How does a small helical protein hold a surface that mixes positive charge with greasy patches? The site on this HTH MarR-type domain-containing protein from Acidihalobacter aeolianus spans helices, strands and loops, where arginines lie among nonpolar side chains, hydroxyls and exposed backbone. A binder must repay the cost of stripping water from whichever polar groups it covers. Nothing here is measured: every structure and outcome is a computed prediction.

The target sequence: MRLTPRQIRALSMLGKNPVSRATLDEHAGCSNSPALIAGLRRMGLALPCTMVPCRDRDGRKTHYGLYRATGDDRRKIAELLGDSE

The starting binder, 92 residues long: SADELKDFLIDIVLKIITKLAKLDDKSEVVEKALQKFVKFLDGKSLEELKKVVIEVAKYVTRLGEKSDKPEIKELAKEAKEILEEKIKEYLN

Predicted structure:
């Protein structure tokens, strides 16, 4: 299986620790993290997301997504990254 | 298993941190706080993780006892019930 550079960067981060969507967008070099995450989930990863309440620039209530890898995800990530060329 | 307890701990601690951060209007710290907790869990054995479950239960009990805020007392009660159920599960 071949992984794109964006996928490799995303998997490397998620394998280490939970990351927000903003952190993932910044370090994976992608402005469309929902599509990136959907692709990873199609590979069999769960990547649960928790919506963390916060406020936007105008002080209005909103949420941001915080992604994490389960134990099964971390094992699959290690396999995917180990098989990558 | 150790991975199941780690996942459980991450989930319950995220719930606790998120609620506390919301009450103090400091939601920006949730990501970093959870990352520190996950790093703390790295490399722990099943037996060590069982001890962490007990320590988190002690923490939420004290949190509920010390706080005058109904929202924190409710969080502590709910979290304590979940943690005590997990403790009973793996002591058998």
């Amino acid at each position: 299986m071949r992984l794109t550079p964006r996928q490799i960067r995303a998997l490397s981060m998620l394998g280490k620790n939970p990351v927000s969507r903003a952190t993932l967008d910044e370090h994976a070099g992608c402005s469309n993290s929902p599509a990136l995450i959907a692709g990873l989930r199609r590979m069999g990863l769960a990547l649960p997301c928790t919506m963390v309440p916060c406020r936007d620039r105008d002080g209005r209530k909103t949420h941001y997504g915080l992604y994490r890898a389960t134990g099964d995800d971390r094992r699959k990530i290690a396999e995917l990254l180990g098989d990558s060329e | 298993s150790a991975d199941e307890l780690k996942d459980f701990l991450i989930d319950i601690v995220l719930k606790i941190i998120t609620k506390l951060a919301k009450l103090d209007d400091k939601s920006e710290v949730v990501e970093k706080a959870l990352q520190k907790f996950v790093k703390f869990l790295d490399g722990k054995s099943l037996e060590e993780l069982k001890k962490v479950v007990i320590e988190v239960a002690k923490y939420v009990t004290r949190l509920g006892e010390k706080s005058d805020k109904p929202e924190i007392k409710e969080l502590a009660k709910e979290a304590k019930e979940i943690l005590e159920e997990k403790i009973k599960e793996y002591l058998n």

Each round makes its swaps in the running best binder, initially this one.

Glu31, in the binder's helix 2, hydrogen-bonds to the target's Ser20 and Thr23 and rests against Val19 and Leu66. What is the verdict on E31D?

Result: Severely detrimental in the prediction, which finds no reliable placement for the binder. Aspartate keeps the charge but is a carbon shorter, so it probably cannot reach the same partners.

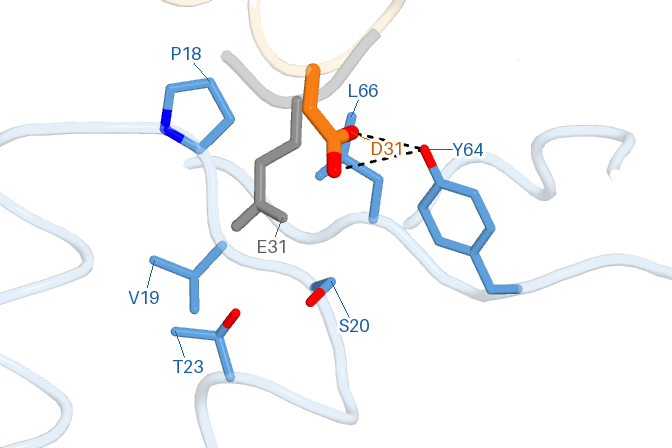
E31D near the target's Ser20, Thr23 and Leu66, with the old side chain gray, the new one orange and target residues blue. Each close-up shows one of several predicted models, with close polar atoms joined by dashes; the text counts only contacts that most of the models share.

In the binder's helix 1, Asp3 touches the target's Gly71 and forms salt bridges with Arg74 and Arg75, while Asp11 pairs with the target's Arg68. Does D3W+D11E disrupt association?

Result: Yes, predicted association suffers. Glu11 keeps its salt bridge, but Trp3 merely lies against the target's Gly71 and Arg74, and the binder's Gln35 loses a hydrogen bond to the target's Asn17. The missing charge is a plausible cause, though neither swap is isolated.

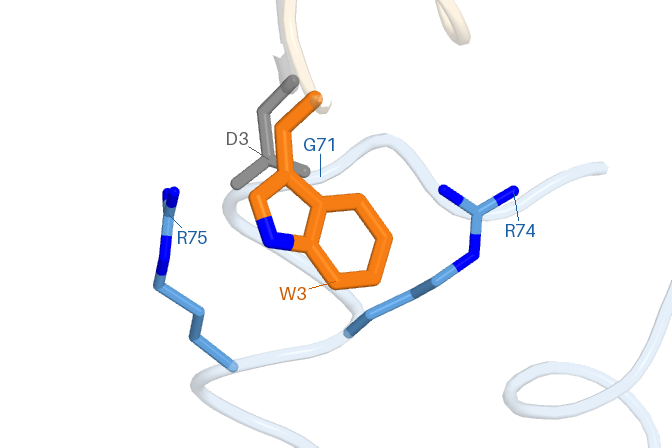
D3W beside the target's Gly71, Arg74 and Arg75.

Return to the binder's Glu31, hydrogen-bonded to the target's Ser20 and Thr23. Can you determine whether binding rises after E31F?

Result: No, predicted binding falls steeply, and the binder's position becomes uncertain. A bulky ring that cannot accept those hydrogen bonds presumably suits this polar spot poorly.

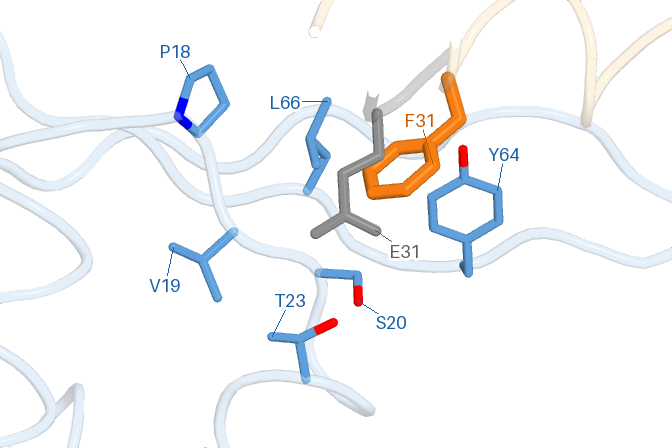
E31F near the target's Val19, Ser20 and Thr23.

Leu34, in the binder's helix 2, sits against Pro18 in a target loop. After L34F, does binding go down?

Result: Yes, it drops sharply in the prediction, leaving no trustworthy arrangement to inspect. The larger, stiffer side chain may be hard to accommodate.

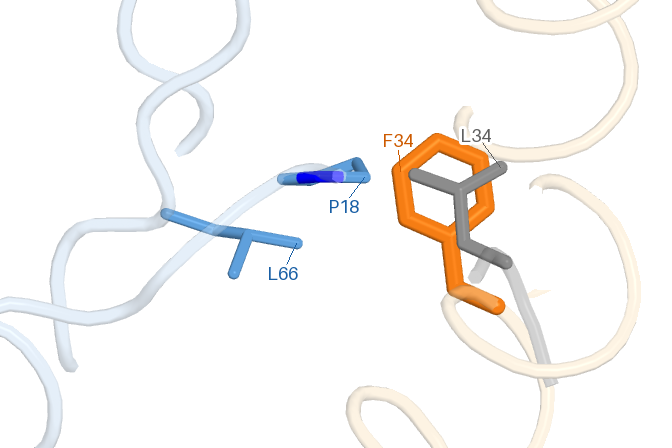
L34F beside the target's Pro18 and Leu66.

Leu14, in the binder's helix 1, covers the target's strand residues Thr50 and Leu66, along with Arg68. How should we judge L14W?

Result: Detrimental to predicted binding. Trp14 additionally reaches the target's Pro18 and Tyr67, and the binder's Asp7 gains a salt bridge to the target's Arg75, but the binder's Asp3 loses its hold. The large ring probably shifts the helix, so touching more need not mean fitting better.

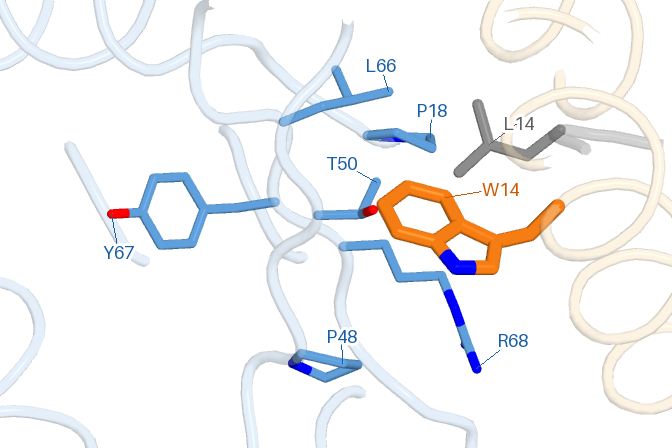
L14W among the target's Pro18, Thr50, Leu66, Tyr67 and Arg68.

Gln35, in the binder's helix 2, lies along the target's Asn17 and Pro18, hydrogen-bonding to the former and to the backbone of the latter. Does Q35A disturb association?

Result: Yes, modelled association weakens. Ala35 retains only a touch on the target's Asn17, and the lost hydrogen bonds likely explain the cost.

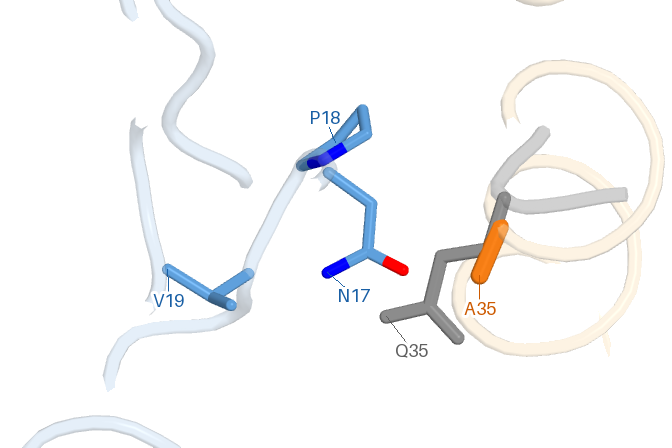
Q35A beside the target's Asn17 and Pro18.

In the binder's helix 1, Lys6 leans on the target's Arg74 despite their like charges, and Asp24 has no lasting target contact. Does binding rise after K6R+D24F?

Result: Yes, predicted binding rises, and this pair enters the running best. Arg6 still leans on the target's Arg74, and Phe24 finds no steady partner. Arginines can stack their flat ends, but the contacts do not explain the gain, and neither swap can claim it alone.

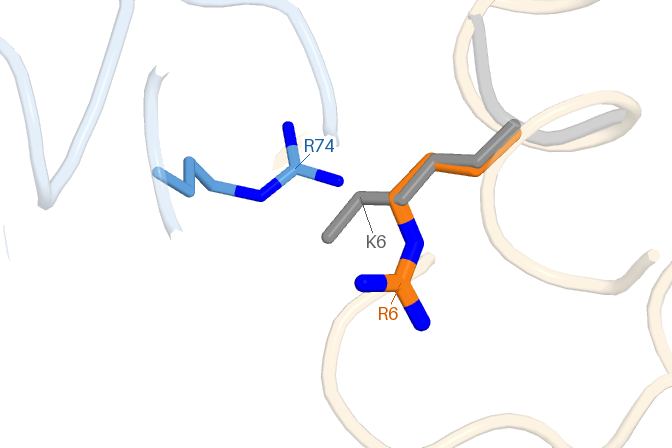
K6R beside the target's Arg74.

In the binder's helix 1, Asp7 touches the target's Thr70, hydrogen-bonds to the Gly71 backbone and pairs with Arg74, while Lys22 rests on the target's Pro53. After D7E+K22L, does binding decline?

Result: Yes, it is predicted to decline. Glu7 moves its salt bridge to the target's Arg68, and Leu22 adds contact with the target's Cys54. Meanwhile the binder's Asp25 loses its bridge to the target's Arg55, and the binder's Asp3 and Leu14 each give up some contact. Either swap could be responsible.

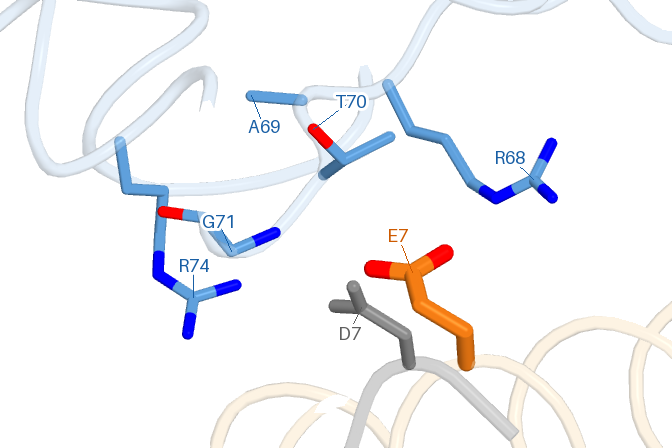
D7E among the target's Arg68, Thr70, Gly71 and Arg74.

The binder's Asp3 offers negative charge to the target helix bearing Gly71, Arg74 and Arg75. What is your verdict on D3P?

Result: Strongly detrimental as computed, with no dependable binding position. Proline removes the charge and constrains the backbone, and both may matter.

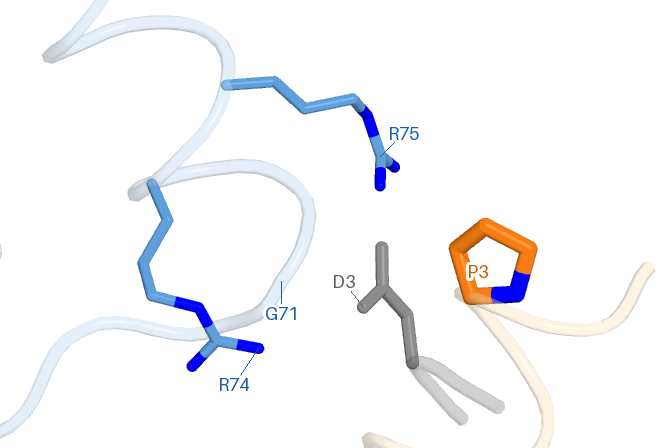
D3P, overlaid on the earlier design's pose, near the target's Gly71, Arg74 and Arg75.

The binder's Arg6 lies against the target's Arg74, and its Thr18, also in helix 1, now meets the target's Val52. Does R6A+T18V disrupt association?

Result: No, predicted association is essentially unaffected, and the pair is not kept. Ala6 loses steady contact, while Val18 meets the target's Pro53. Both swaps could be harmless, or their effects could cancel.

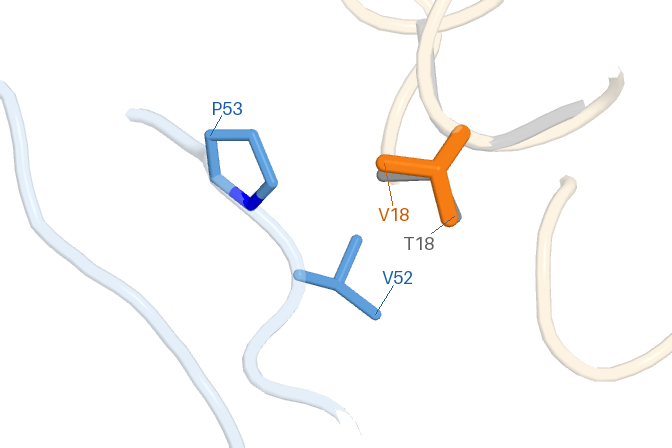
T18V beside the target's Val52 and Pro53.

Val30, in the binder's helix 2, nestles against the target's strand residue Val52. Would you expect binding to rise after V30I?

Result: No, it falls in the prediction. Ile30 has the same partner, so the contacts give no explanation; perhaps the extra carbon crowds a snug fit.

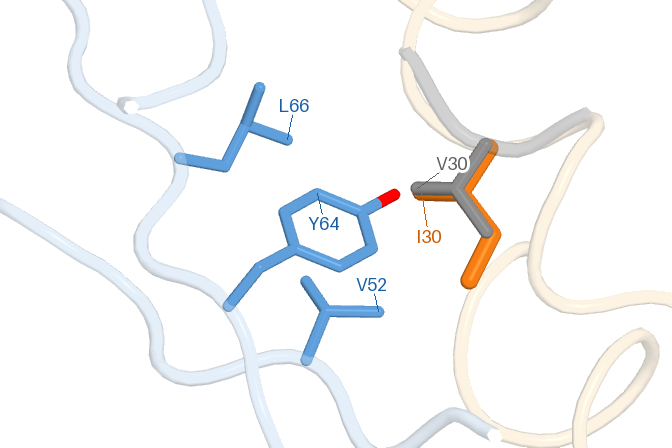
V30I near the target's Val52, Tyr64 and Leu66.

Take the binder's Thr18 again, against the target's Val52. After T18V alone, does binding go down?

Result: No, predicted binding goes up instead, and Val18 joins the running best. It only grazes the target's Thr50, Val52 and Pro53, so the benefit may come from replacing a hydroxyl with a methyl beside a largely nonpolar patch. This also suggests that R6A cancelled a gain in the earlier round.

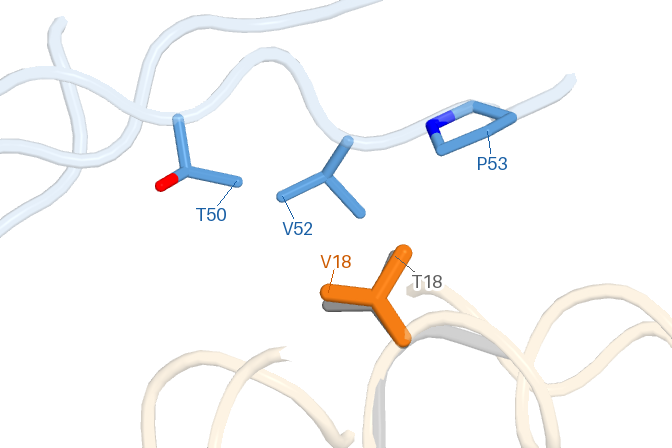
T18V near the target's Thr50, Val52 and Pro53.

The binder's Leu34 still rests on the target's Pro18. What is the verdict on L34F in this updated background?

Result: Detrimental again in the prediction, though less severely. This time the complex can be modelled, with Phe34 touching the target's Pro18, Leu66 and Arg68. The broader contact does not pay, possibly because the ring is too bulky.

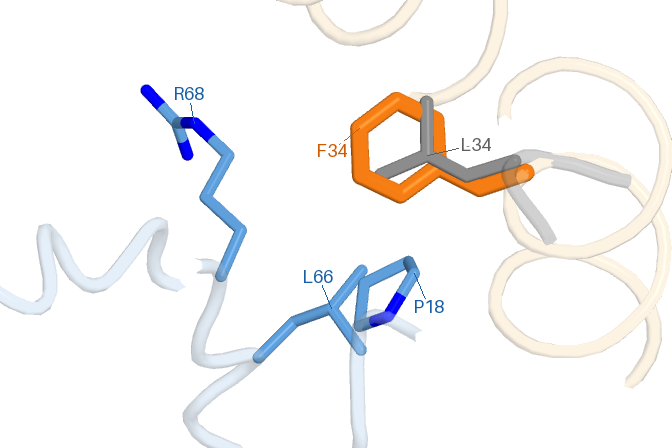
L34F among the target's Pro18, Leu66 and Arg68.

Asp42, in a binder loop, only brushes the target's Arg74. Does D42Y impair association?

Result: Yes, predicted association is badly disrupted, and the binder cannot be placed with confidence. So faint a contact hardly explains this. Aspartate may support the loop's shape or attract the arginine from a distance, or tyrosine may simply be too large.

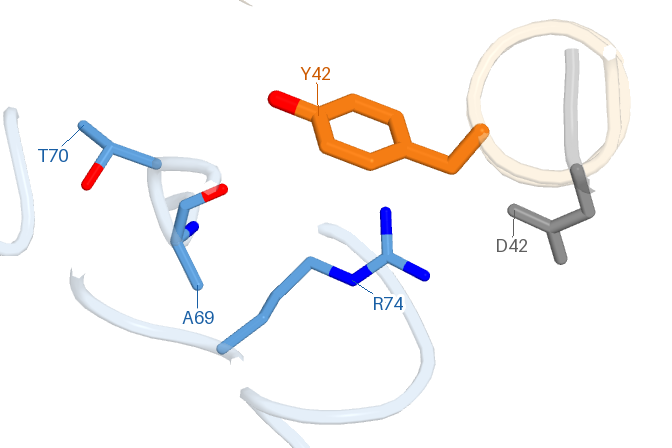
D42Y, overlaid on the earlier design's pose, near the target's Ala69, Thr70 and Arg74.

Consider another swap for the binder's Leu34, which contacts the target's Pro18. Does binding rise after L34I?

Result: No, predicted binding stays flat, and leucine remains. Ile34 keeps that contact. Elsewhere the binder's Asp7 and Leu14 pick up the target's Arg74 and Leu66, respectively, while its Gln35 loses some contact with the target's Pro18. An aliphatic side chain of leucine's size appears sufficient.

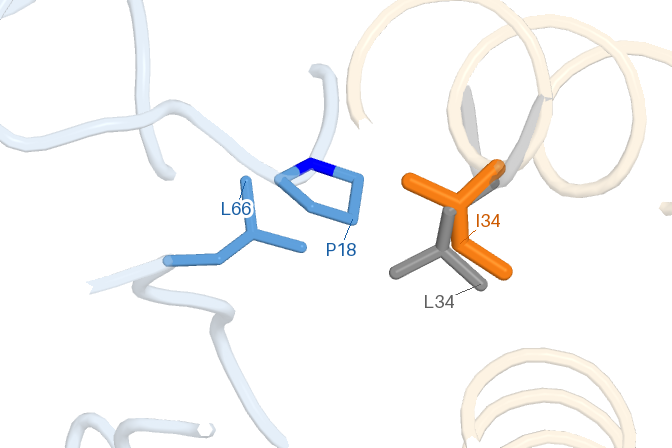
L34I beside the target's Pro18 and Leu66.

Ser27, in the binder's helix 2, hydrogen-bonds to the target's Pro53 backbone and touches Cys54, while its own backbone bonds to the target's Tyr64. After S27G, does binding weaken?

Result: No, it is predicted to strengthen, and Gly27 enters the running best. Only the backbone bond to the target's Tyr64 survives here, but the binder's Asp25 now lies against the target's Arg55. Removing the side chain may let the neighboring binder loop settle closer.

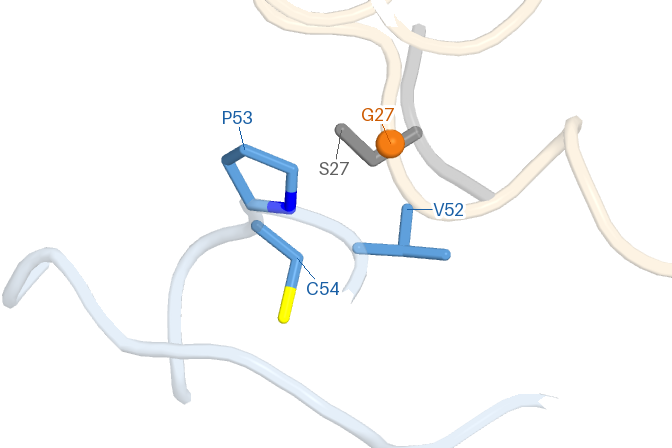
S27G beside the target's Val52, Pro53 and Cys54.

The binder's Leu14 now contacts the target's Thr50 and Arg68, and its Lys22 the target's Pro53. How should we judge L14R+K22V?

Result: Heavily detrimental to predicted binding. Val22 keeps its contact, while Arg14 hydrogen-bonds to the target's Thr50 but brings positive charge close to Arg68. The binder's Asp7 gains a bridge to the target's Arg74, and its Asp3 leaves the target's Gly71. Repulsion and lost nonpolar contact at position 14 are plausible causes, although the swaps are not separated.

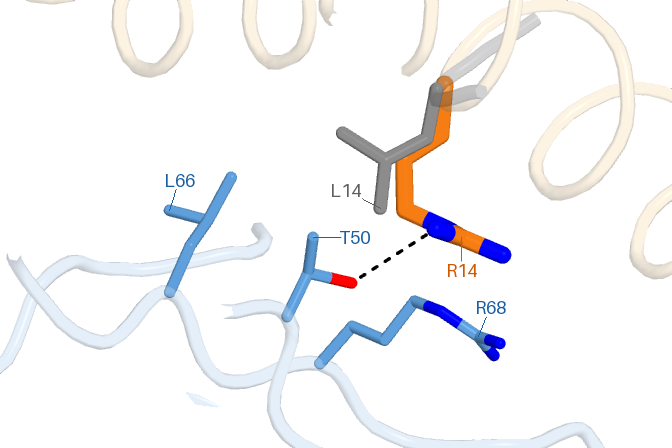
L14R among the target's Thr50, Leu66 and Arg68.

The binder's Glu31 still hydrogen-bonds to the target's Ser20 and Thr23. Does E31A disrupt association?

Result: Yes, computed association weakens. Ala31 loses the hydrogen bonds and just skims the target's Tyr64 and Leu66. Together with aspartate and phenylalanine, this suggests that the position needs both glutamate's reach and its polar tip.

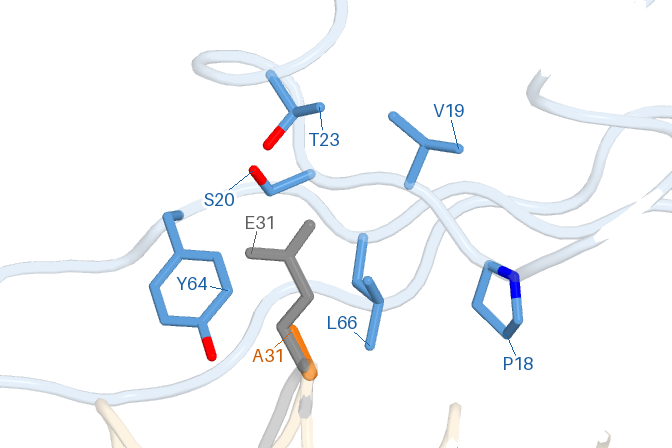
E31A near the target's Ser20, Thr23, Tyr64 and Leu66.

The binder's Asp11 forms a salt bridge with the target's Arg68. Can you tell whether binding rises after D11Q?

Result: No, predicted binding stays level, and aspartate is retained. Gln11 makes only glancing contact with that arginine, so the bridge apparently adds little, perhaps because water competes for both charges.

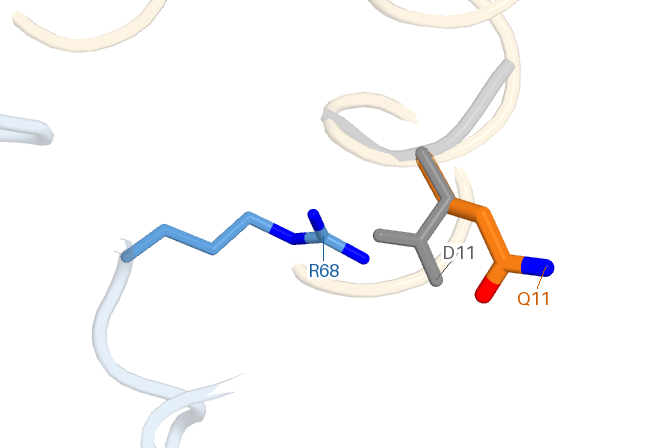
D11Q beside the target's Arg68.

The best design overall carries K6R+T18V+D24F+S27G. It is predicted to bind far better than the starting binder, and its interface is modelled with confidence.

Its sequence: SADELRDFLIDIVLKIIVKLAKLFDKGEVVEKALQKFVKFLDGKSLEELKKVVIEVAKYVTRLGEKSDKPEIKELAKEAKEILEEKIKEYLN

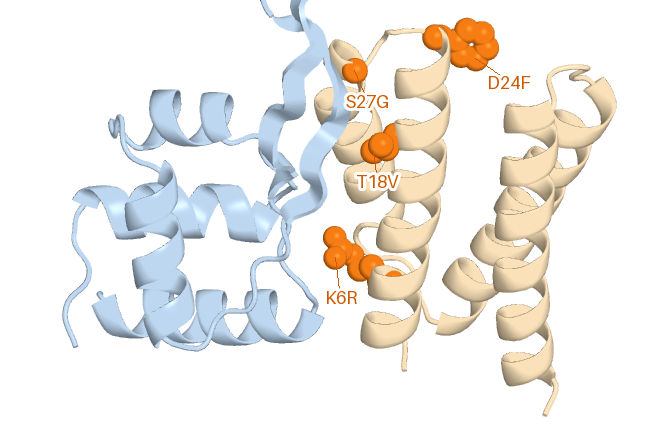
The whole final complex, with the target pale blue, the binder pale orange and the side chains that differ from the start as orange spheres.

So what does this target want from a binder? In helix 2, the predictions favor glutamate at 31 for the target's Ser20 and Thr23, and glutamine at 35 for the target's loop at Asn17 and Pro18. They favor modest aliphatic side chains on the nonpolar patches: leucine at binder position 14, valine at 18 and 30, and leucine or isoleucine at 34. At binder position 27, glycine is preferred to serine.

Facing the target's arginines, the predictions support keeping the binder's Asp3 and Asp42. Its Asp7 and Asp25 also meet this charged surface, though neither is tested alone, and the charge at position 11 appears dispensable. The binder's Arg6 and Phe24 earn their place as a pair, with indirect support for the arginine.

The predictions argue against aromatic rings at binder positions 14, 31, 34 and 42, proline at 3, extra bulk at 30, shortening at 31 or 35, and probably positive charge next to the target's Arg68. Throughout, they favor a side chain that fits over one that merely touches more.